# Review of edits to a minibinder for a helix-turn-helix protein

The target was a helix-turn-helix protein from Pseudomonadota, possibly a single domain of it.

Target sequence: MIKQFRDLQLQQMDALLKTWKATQLSVRPKSGWVRAIRESLGMSAAAFARRLGMTPAGVRKLESAEASDAITLASLRKLAQALDCELQYALVPRTSLVQQVKNRAETVARERLRPIAHSMALEDQAVQEPQNKLQLELAIKDLIEGSRRELW

Starting binder sequence: DPDLDEHLRWARALAEVDRRNIERGRRRARTEGEPGRRALRQARDAAEKNRRQAEQALADYRRENQ

Predicted starting complex, target first:
């Protein structure tokens, strides 16, 4: 994929995820969303089970699975629909995908330059620091502007 | 052309996301008053921006590869 298409795709994915990050309102309740919503509606586990064609024990098992991150997305979506809710989710980057690429490029560039900096250890380090910084910046730029396959 | 194919595949996938966000915004506009109308406006603006960017990138690519 050429640089222009790759950059656009990355920026557009980041834009989707930034909107998600901005609208994230709350962390999940300790008991899970399903149980919290069901109880807020005044719905017993037995009533919920009847709506789902399950046993009350089956409902409580799935609610416990949500709370422990053991539930499947398919099951969670089914439970949400039975509560007249829509399951929505995203993977929200801690910073941004653009920043992840920059950070990874820096890591790879530093790893590539370590043998060069080591082989120059006998020279005065005050003379070498500006050249090492420039070499690092150029290596980072090359990794970001290239195929990016080398980042991973 | 694999580069063009990948671009078009992504552009179509993103357009589908934009369409669903607009439909969600329409539902919210019916039930949530101004917050819903704002969500619909934002979804439409994002979709138009994404479409224009995809078309511009395609036009640039075709000029550079003639």
């Amino acid at each position: 994929m050429i640089k222009q298409f790759r950059d656009l795709q990355l920026q557009q994915m980041d834009a989707l995820l930034k909107t998600w990050k901005a609208t994230q309102l709350s962390v999940r309740p300790k008991s899970g969303w399903v149980r919290a919503i069901r109880e807020s509606l005044g719905m017993s586990a037995a009533a919920f089970a009847r709506r789902l064609g399950m046993t009350p024990a089956g409902v409580r098992k799935l609610e416990s699975a949500e709370a422990s991150d053991a539930i499947t997305l398919a099951s969670l979506r089914k439970l949400a629909q039975a509560l007249d809710c829509e399951l929505q989710y995203a993977l929200v980057p801690r910073t941004s995908l653009v920043q992840q690429v920059k950070n990874r490029a820096e890591t790879v560039a530093r790893e590539r330059l370590r043998p060069i900096a080591h082989s120059m250890a006998l020279e005065d380090q005050a003379v070498q620091e500006p050249q090492n910084k420039l070499q690092l910046e150029l290596a980072i730029k090359d990794l970001i502007e290239g195929s990016r396959r080398e980042l991973w | 052309d694999p580069d063009l194919d990948e671009h078009l595949r992504w552009a179509r996938a993103l357009a589908e996301v934009d369409r669903r966000n607009i439909e969600r915004g329409r539902r919210r506009a019916r039930t949530e008053g101004e917050p819903g109308r704002r969500a619909l406006r934002q979804a439409r603006d994002a979709a138009e921006k994404n479409r224009r960017q995809a078309e511009q990138a395609l036009a640039d690519y075709r000029r550079e590869n003639q």

All structures and binding effects described here were computed, and none was measured.

Candidate 1 changed binder alanine 57 to glutamate and tyrosine 61 to threonine, both in the second helix. Ala57 had packed against the target's Phe5, and Tyr61 against Ile2 and Phe5. The pair was predicted to destabilize the complex, and the starting design was kept. No reliable binding pose emerged. A charge beside Phe5 or the loss of aromatic cover could have been responsible, but the edits were not separated.

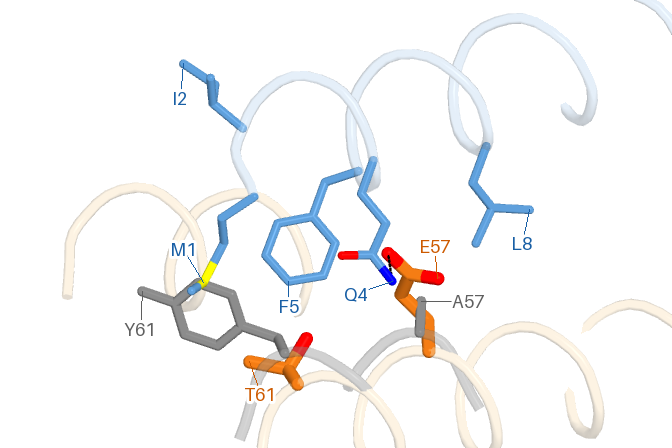
Alanine 57 to glutamate and tyrosine 61 to threonine near target Ile2, Phe5 and Leu8, with old side chains gray, new ones orange and target residues blue. Here and below, any dashes link polar atoms that lie close in one sampled model; the text counts only contacts that most of the models share.

Candidate 2 changed tryptophan 10 to glutamine in the binder's first helix. The tryptophan had lain against target Gln9, Gln12 and Met13 and hydrogen-bonded to Gln12. Destabilization was predicted, and the edit was dropped. The binder could not be placed with confidence. Glutamine can form hydrogen bonds, but it probably could not replace the broad surface of the indole ring.

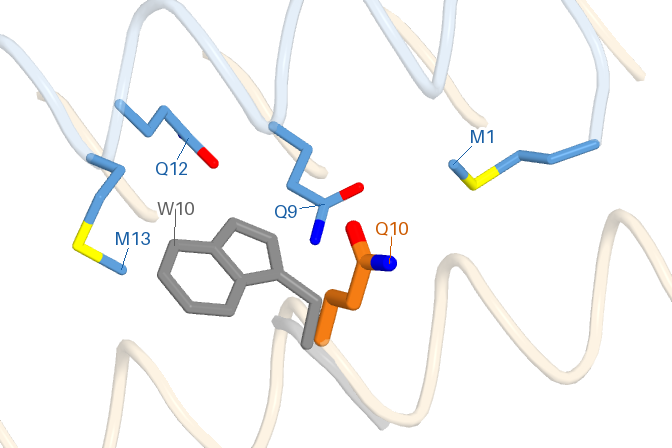
Tryptophan 10 to glutamine, with target Gln9, Gln12 and Met13.

Candidate 3 changed histidine 7 to valine, at a first-helix position that rested on the target's Phe5. This was predicted to destabilize the complex and was set aside. The model gave no dependable pose. Valine is more hydrophobic than histidine, but its short, branched side chain may have lacked the reach and flat face needed to meet Phe5.

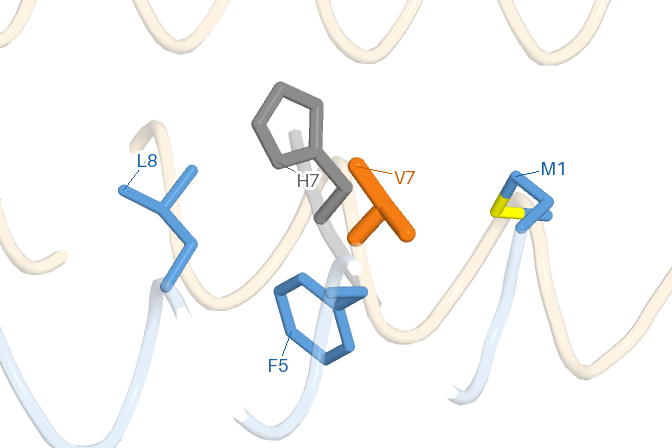
Histidine 7 to valine, with target Met1, Phe5 and Leu8.

Candidate 4 changed leucine 4 to methionine and glutamate 64 to aspartate, near opposite ends of the binder chain. Leu4 had only grazed target Phe5, and Glu64 had grazed Gln4. Predicted stability was essentially unchanged, so neither edit was kept. Met4 remained in slight contact with Phe5, while Asp64 made no lasting contact. Both positions seemed too peripheral for such conservative edits to matter.

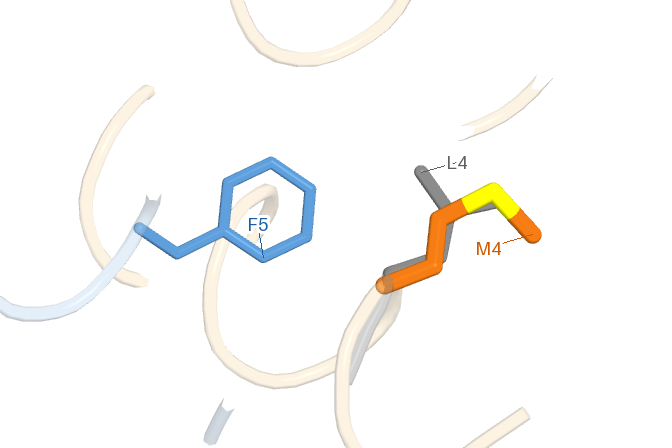
Leucine 4 to methionine, with target Phe5.

Candidate 5 changed glutamate 64 to phenylalanine, again replacing the second-helix residue that brushed target Gln4. The complex was predicted to be about as stable as before, and Glu64 stayed. Phe64 packed against the target's Met1, but binder Asp3 and Glu6 lost their packing there, and Asp3 lost its hydrogen bond to the Met1 backbone. The ring appeared to trade one set of contacts for another.

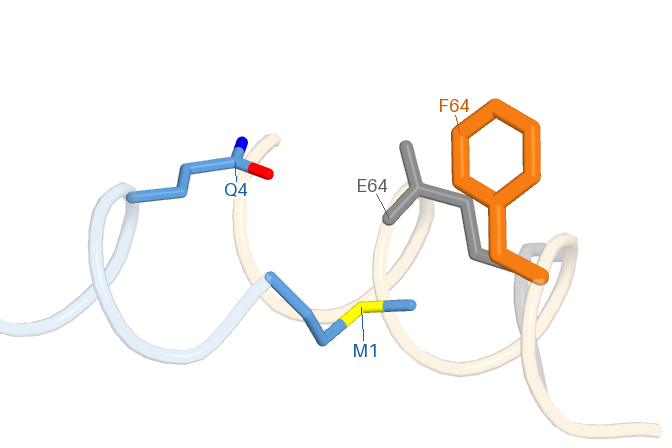
Glutamate 64 to phenylalanine, with target Met1 and Gln4.

Candidate 6 changed leucine 14 to histidine midway along the first helix, where the leucine had packed against target Gln12 and Leu16. The prediction was a less stable complex, and the edit was discarded. No well-defined pose was found. A polar ring was probably a poor substitute for an aliphatic side chain beside the target's Leu16.

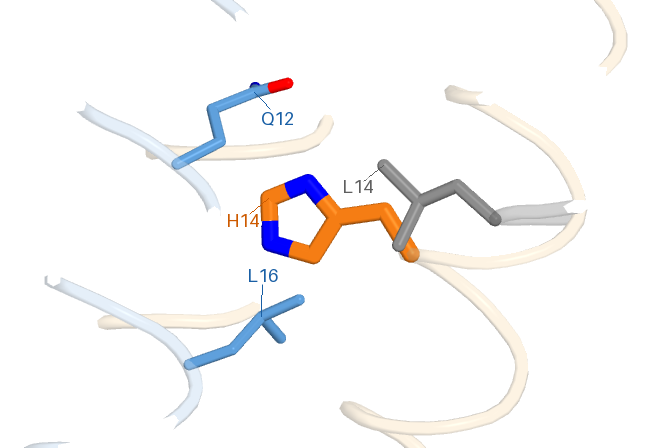
Leucine 14 to histidine, with target Gln12 and Leu16.

Candidate 7 changed arginine 24 to histidine, later in the first helix. The arginine had made glancing contact with target Glu86 and Gln88. This had no appreciable effect on predicted stability and was not adopted. His24 brushed only Glu86. In this pose, the arginine's contacts were apparently too faint for its length or charge to count for much.

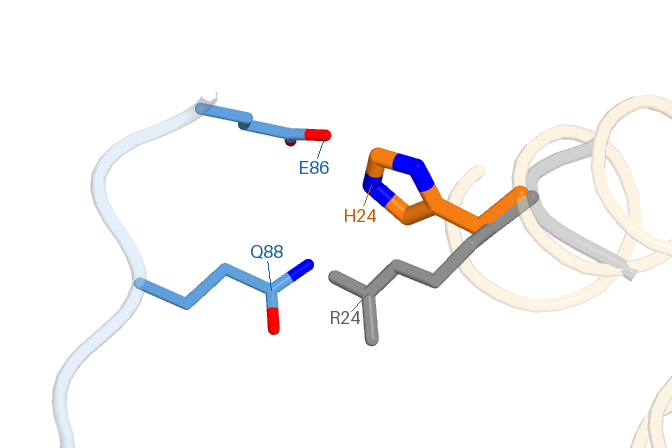
Arginine 24 to histidine, with target Glu86 and Gln88.

Candidate 8 changed glutamine 53 to lysine in the second helix. Gln53 had packed against target Leu8 and hydrogen-bonded to Gln12. The edit was predicted neither to stabilize nor to destabilize the complex, and the glutamine was retained. Lys53 lost the hydrogen bond but still met Leu8, presumably through its hydrocarbon stem. That particular bond therefore looked dispensable.

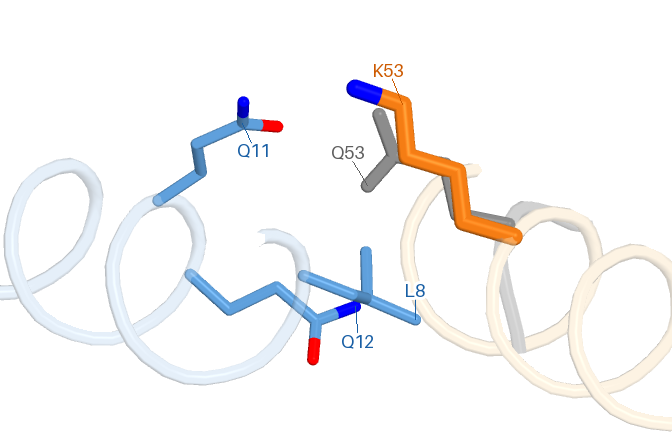
Glutamine 53 to lysine, with target Leu8, Gln11 and Gln12.

Candidate 9 changed arginine 27 to tyrosine in the first helix and tyrosine 61 to alanine in the second. Arg27 had skimmed target Glu86, while Tyr61 covered Ile2 and Phe5. Predicted stability held about level, and the starting design remained the best design so far. Tyr27 found no consistent partner, and Ala61 kept contact with Phe5 alone. The ring at 61 thus seemed inessential, which cast suspicion on Glu57 in candidate 1, although threonine at 61 could have brought its own penalty.

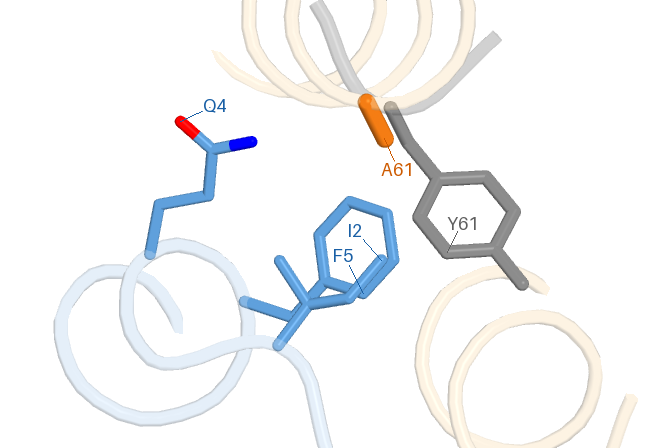
Tyrosine 61 to alanine, with target Ile2, Gln4 and Phe5.

Candidate 10 changed alanine 54 to serine, at a second-helix position in marginal contact with target Leu8. The edit was predicted to stabilize the complex, making this the best design so far. Ser54 hydrogen-bonded to the target's Gln12, and the backbone of binder Asn50 gained a bond to the same residue. The hydroxyl likely helped satisfy the glutamine's amide while adding little bulk.

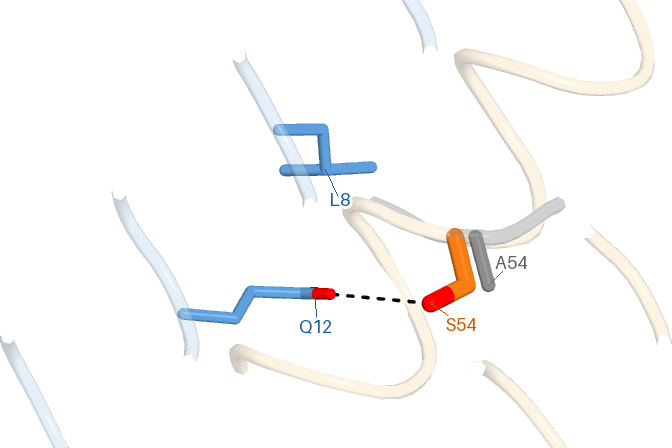
Alanine 54 to serine, with target Leu8 and Gln12.

Candidate 11, built on the Ser54 design, changed aspartate 60 to serine. This second-helix aspartate had hydrogen-bonded to target Gln4. Little difference in stability was predicted, and Asp60 stayed. Serine preserved the bond, suggesting that a small neutral polar group served Gln4 as well as a charged one.

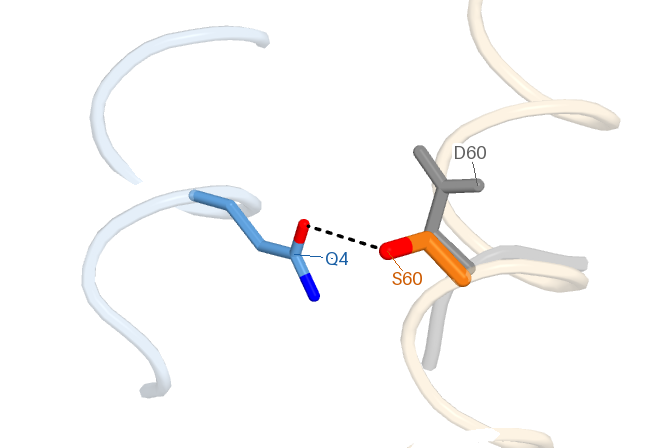
Aspartate 60 to serine, with target Gln4.

Candidate 12 changed leucine 58 to methionine in the second helix, where the leucine just reached target Phe5. The predicted effect on the complex was negligible, and the edit was left out. Methionine made the same slight contact, so its extra flexibility apparently offered nothing at this edge of the interface.

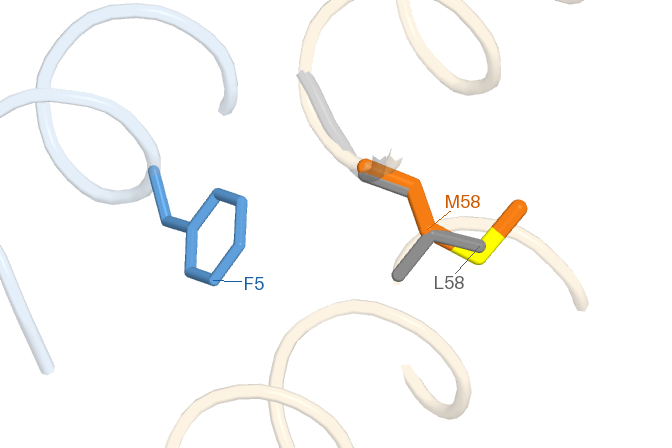
Leucine 58 to methionine, with target Phe5.

Candidate 13 changed histidine 7 to phenylalanine and arginine 28 to valine, toward opposite ends of the first helix. His7 had packed against target Phe5, whereas Arg28 had no persistent contact. Together the edits were predicted to stabilize the complex, and both joined Ser54 in the best design so far. Phe7 reached Leu8 as well as Phe5, and Val28 met the target's Leu25. The pose shifted, bringing binder Asn21 against target Thr19, Arg24 against Thr23, and Glu32 against Leu25. Added nonpolar contact at both ends plausibly seated the helix more fully, though neither edit could be credited alone.

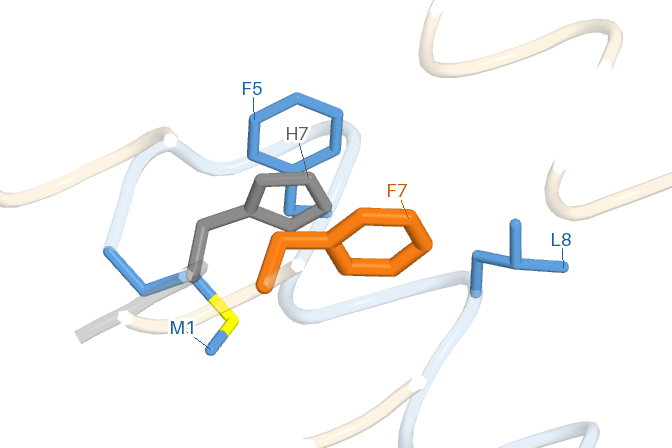
Histidine 7 to phenylalanine, with target Met1, Phe5 and Leu8.

Candidate 14 changed glycine 25 to alanine, at a first-helix position that lightly touched target Thr23. Adding the methyl group was predicted to destabilize the complex, so the glycine was kept. Ala25 made no stable contact, and packing was lost between binder Leu14 and target Leu16, Asn21 and Thr19, and Arg24 and Thr23. Alanine usually favors a helix, but here it may have prevented a close approach to the target.

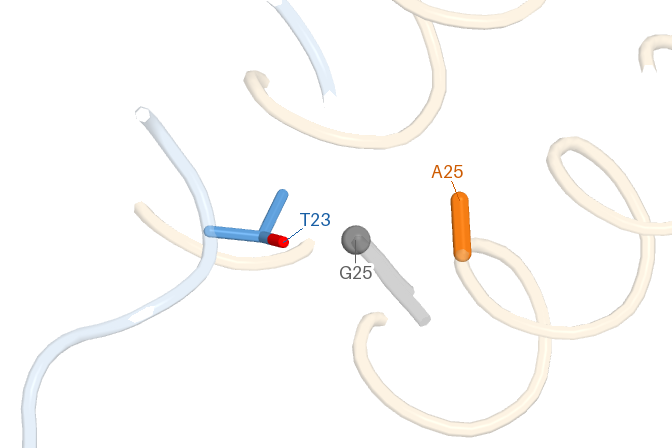
Glycine 25 to alanine, with target Thr23.

Candidate 15 changed leucine 14 to valine, revisiting the binder residue that packed against target Gln12 and Leu16. A more stable complex was predicted, and Val14 was carried forward in the best design so far. Valine kept both contacts, while binder Trp10 stopped packing against Gln12 but still hydrogen-bonded to it. The contacts did not explain the gain. Taken with the histidine result, it suggested that a compact nonpolar side chain fitted best.

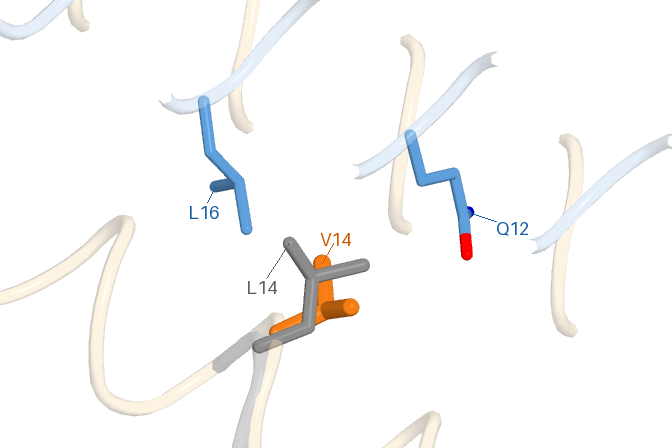
Leucine 14 to valine, with target Gln12 and Leu16.

Candidate 16 changed aspartate 60 to serine on the Val14 design, in which the aspartate only brushed target Gln4. Once again predicted stability hardly moved, and the edit was not kept. Ser60 touched Gln4 just as lightly, consistent with a minor role for this position in either pose.

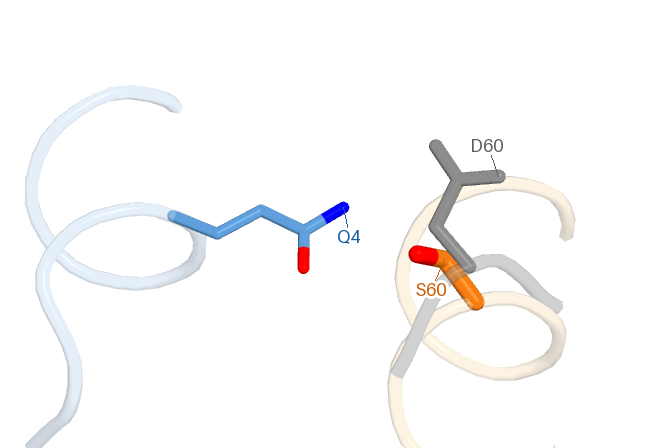
Aspartate 60 to serine, with target Gln4.

Candidate 17 changed arginine 24 to lysine and, at the start of the second helix, proline 35 to isoleucine. Arg24 by then packed against target Thr23 and hydrogen-bonded to Thr23 and Gln88, while Pro35 grazed Leu25. The pair was predicted to destabilize the complex severely and was rejected. No trustworthy pose remained. Lysine may have failed to bridge the partners that arginine had gained since candidate 7, or removing proline may have disturbed the turn between the helices. The two effects could not be distinguished.

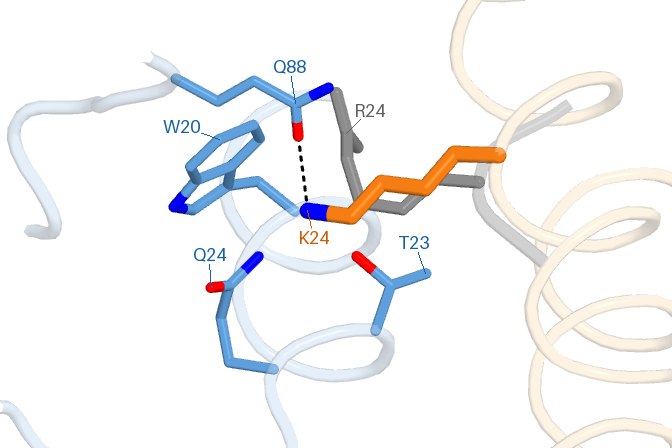
Arginine 24 to lysine, with target Trp20, Thr23, Gln24 and Gln88.

Candidate 18 changed alanine 15 to threonine, at a first-helix position with no regular target contact. The complex was predicted to be no more or less stable, and the alanine stayed. Thr15 also remained clear of the target, which probably explained why the edit was tolerated.

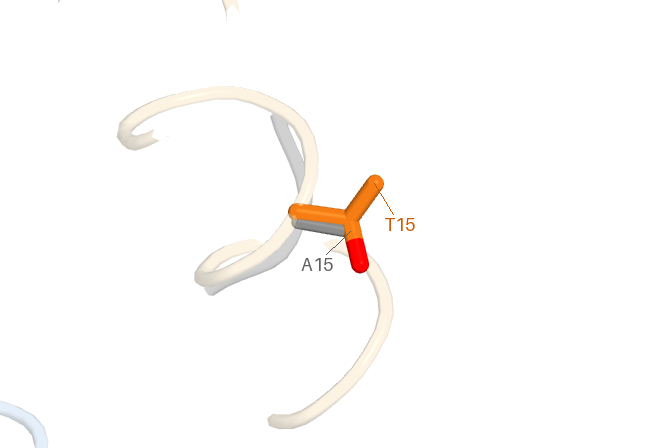
Alanine 15 to threonine, with no target residue near enough to be drawn.

Candidate 19 changed glutamate 32 to methionine at the end of the first helix, where the glutamate lay against target Leu25. Strong destabilization was predicted, and the edit was dropped. Met32 still packed against Leu25, so the contacts did not account for the loss. The glutamate's charge may have supported the binder's own structure in this arginine-rich region, but that was untested.

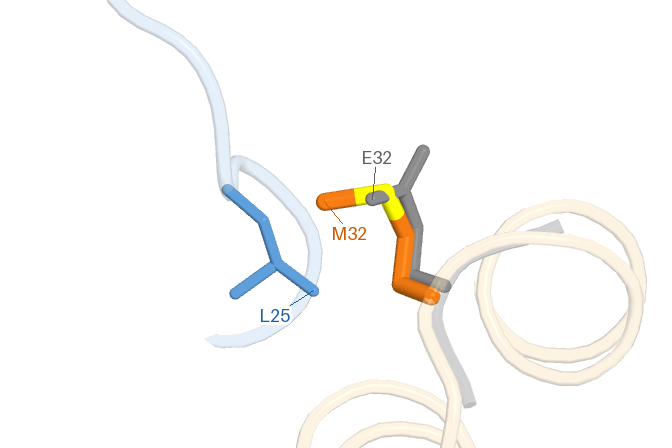
Glutamate 32 to methionine, with target Leu25.

The best design overall was candidate 15, which combined histidine 7 to phenylalanine, leucine 14 to valine, arginine 28 to valine and alanine 54 to serine. It was predicted to form a far more stable complex than the starting design, and its interface was modelled with confidence.

Final binder sequence: DPDLDEFLRWARAVAEVDRRNIERGRRVARTEGEPGRRALRQARDAAEKNRRQSEQALADYRRENQ

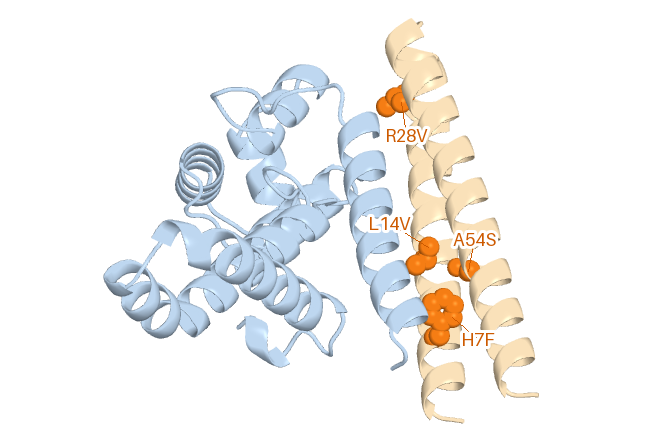
The whole final complex, with the target pale blue, the binder pale orange and the side chains that differ from the start shown as orange spheres.

The predictions favored a binder that covered the nonpolar side chains along the target's first helix and the adjoining loop. Target Phe5 and Leu8 suited a ring at binder position 7, phenylalanine in the best design, with Ala57, Tyr61 and Gln53 packing from the second helix. Target Leu16 suited compact nonpolar residues, Val14 and Val17, and Leu25 was met by Val28 and Glu32. Amid this packing, target Gln12 was the polar hub, bonded by binder Trp10, Ser54 and the Asn50 backbone. The models favored a large aromatic at 10 and a small hydroxyl at 54. In the shifted pose, they also supported keeping Gly25 for close approach and, less certainly, Arg24 to bridge target Thr23 and Gln88.

The predictions argued against valine at binder position 7, glutamine at 10, histidine at 14, alanine at 25 and methionine at 32. They also disfavored Glu57 with Thr61, and Lys24 with Ile35, each tested only as a pair. Positions 4, 15, 27, 53, 58, 60 and 64 tolerated the edits tried without predicted gain, as did alanine at 61. Greater hydrophobicity alone was not enough: the favored side chains also had the size and shape to keep the binder's first helix close along the target.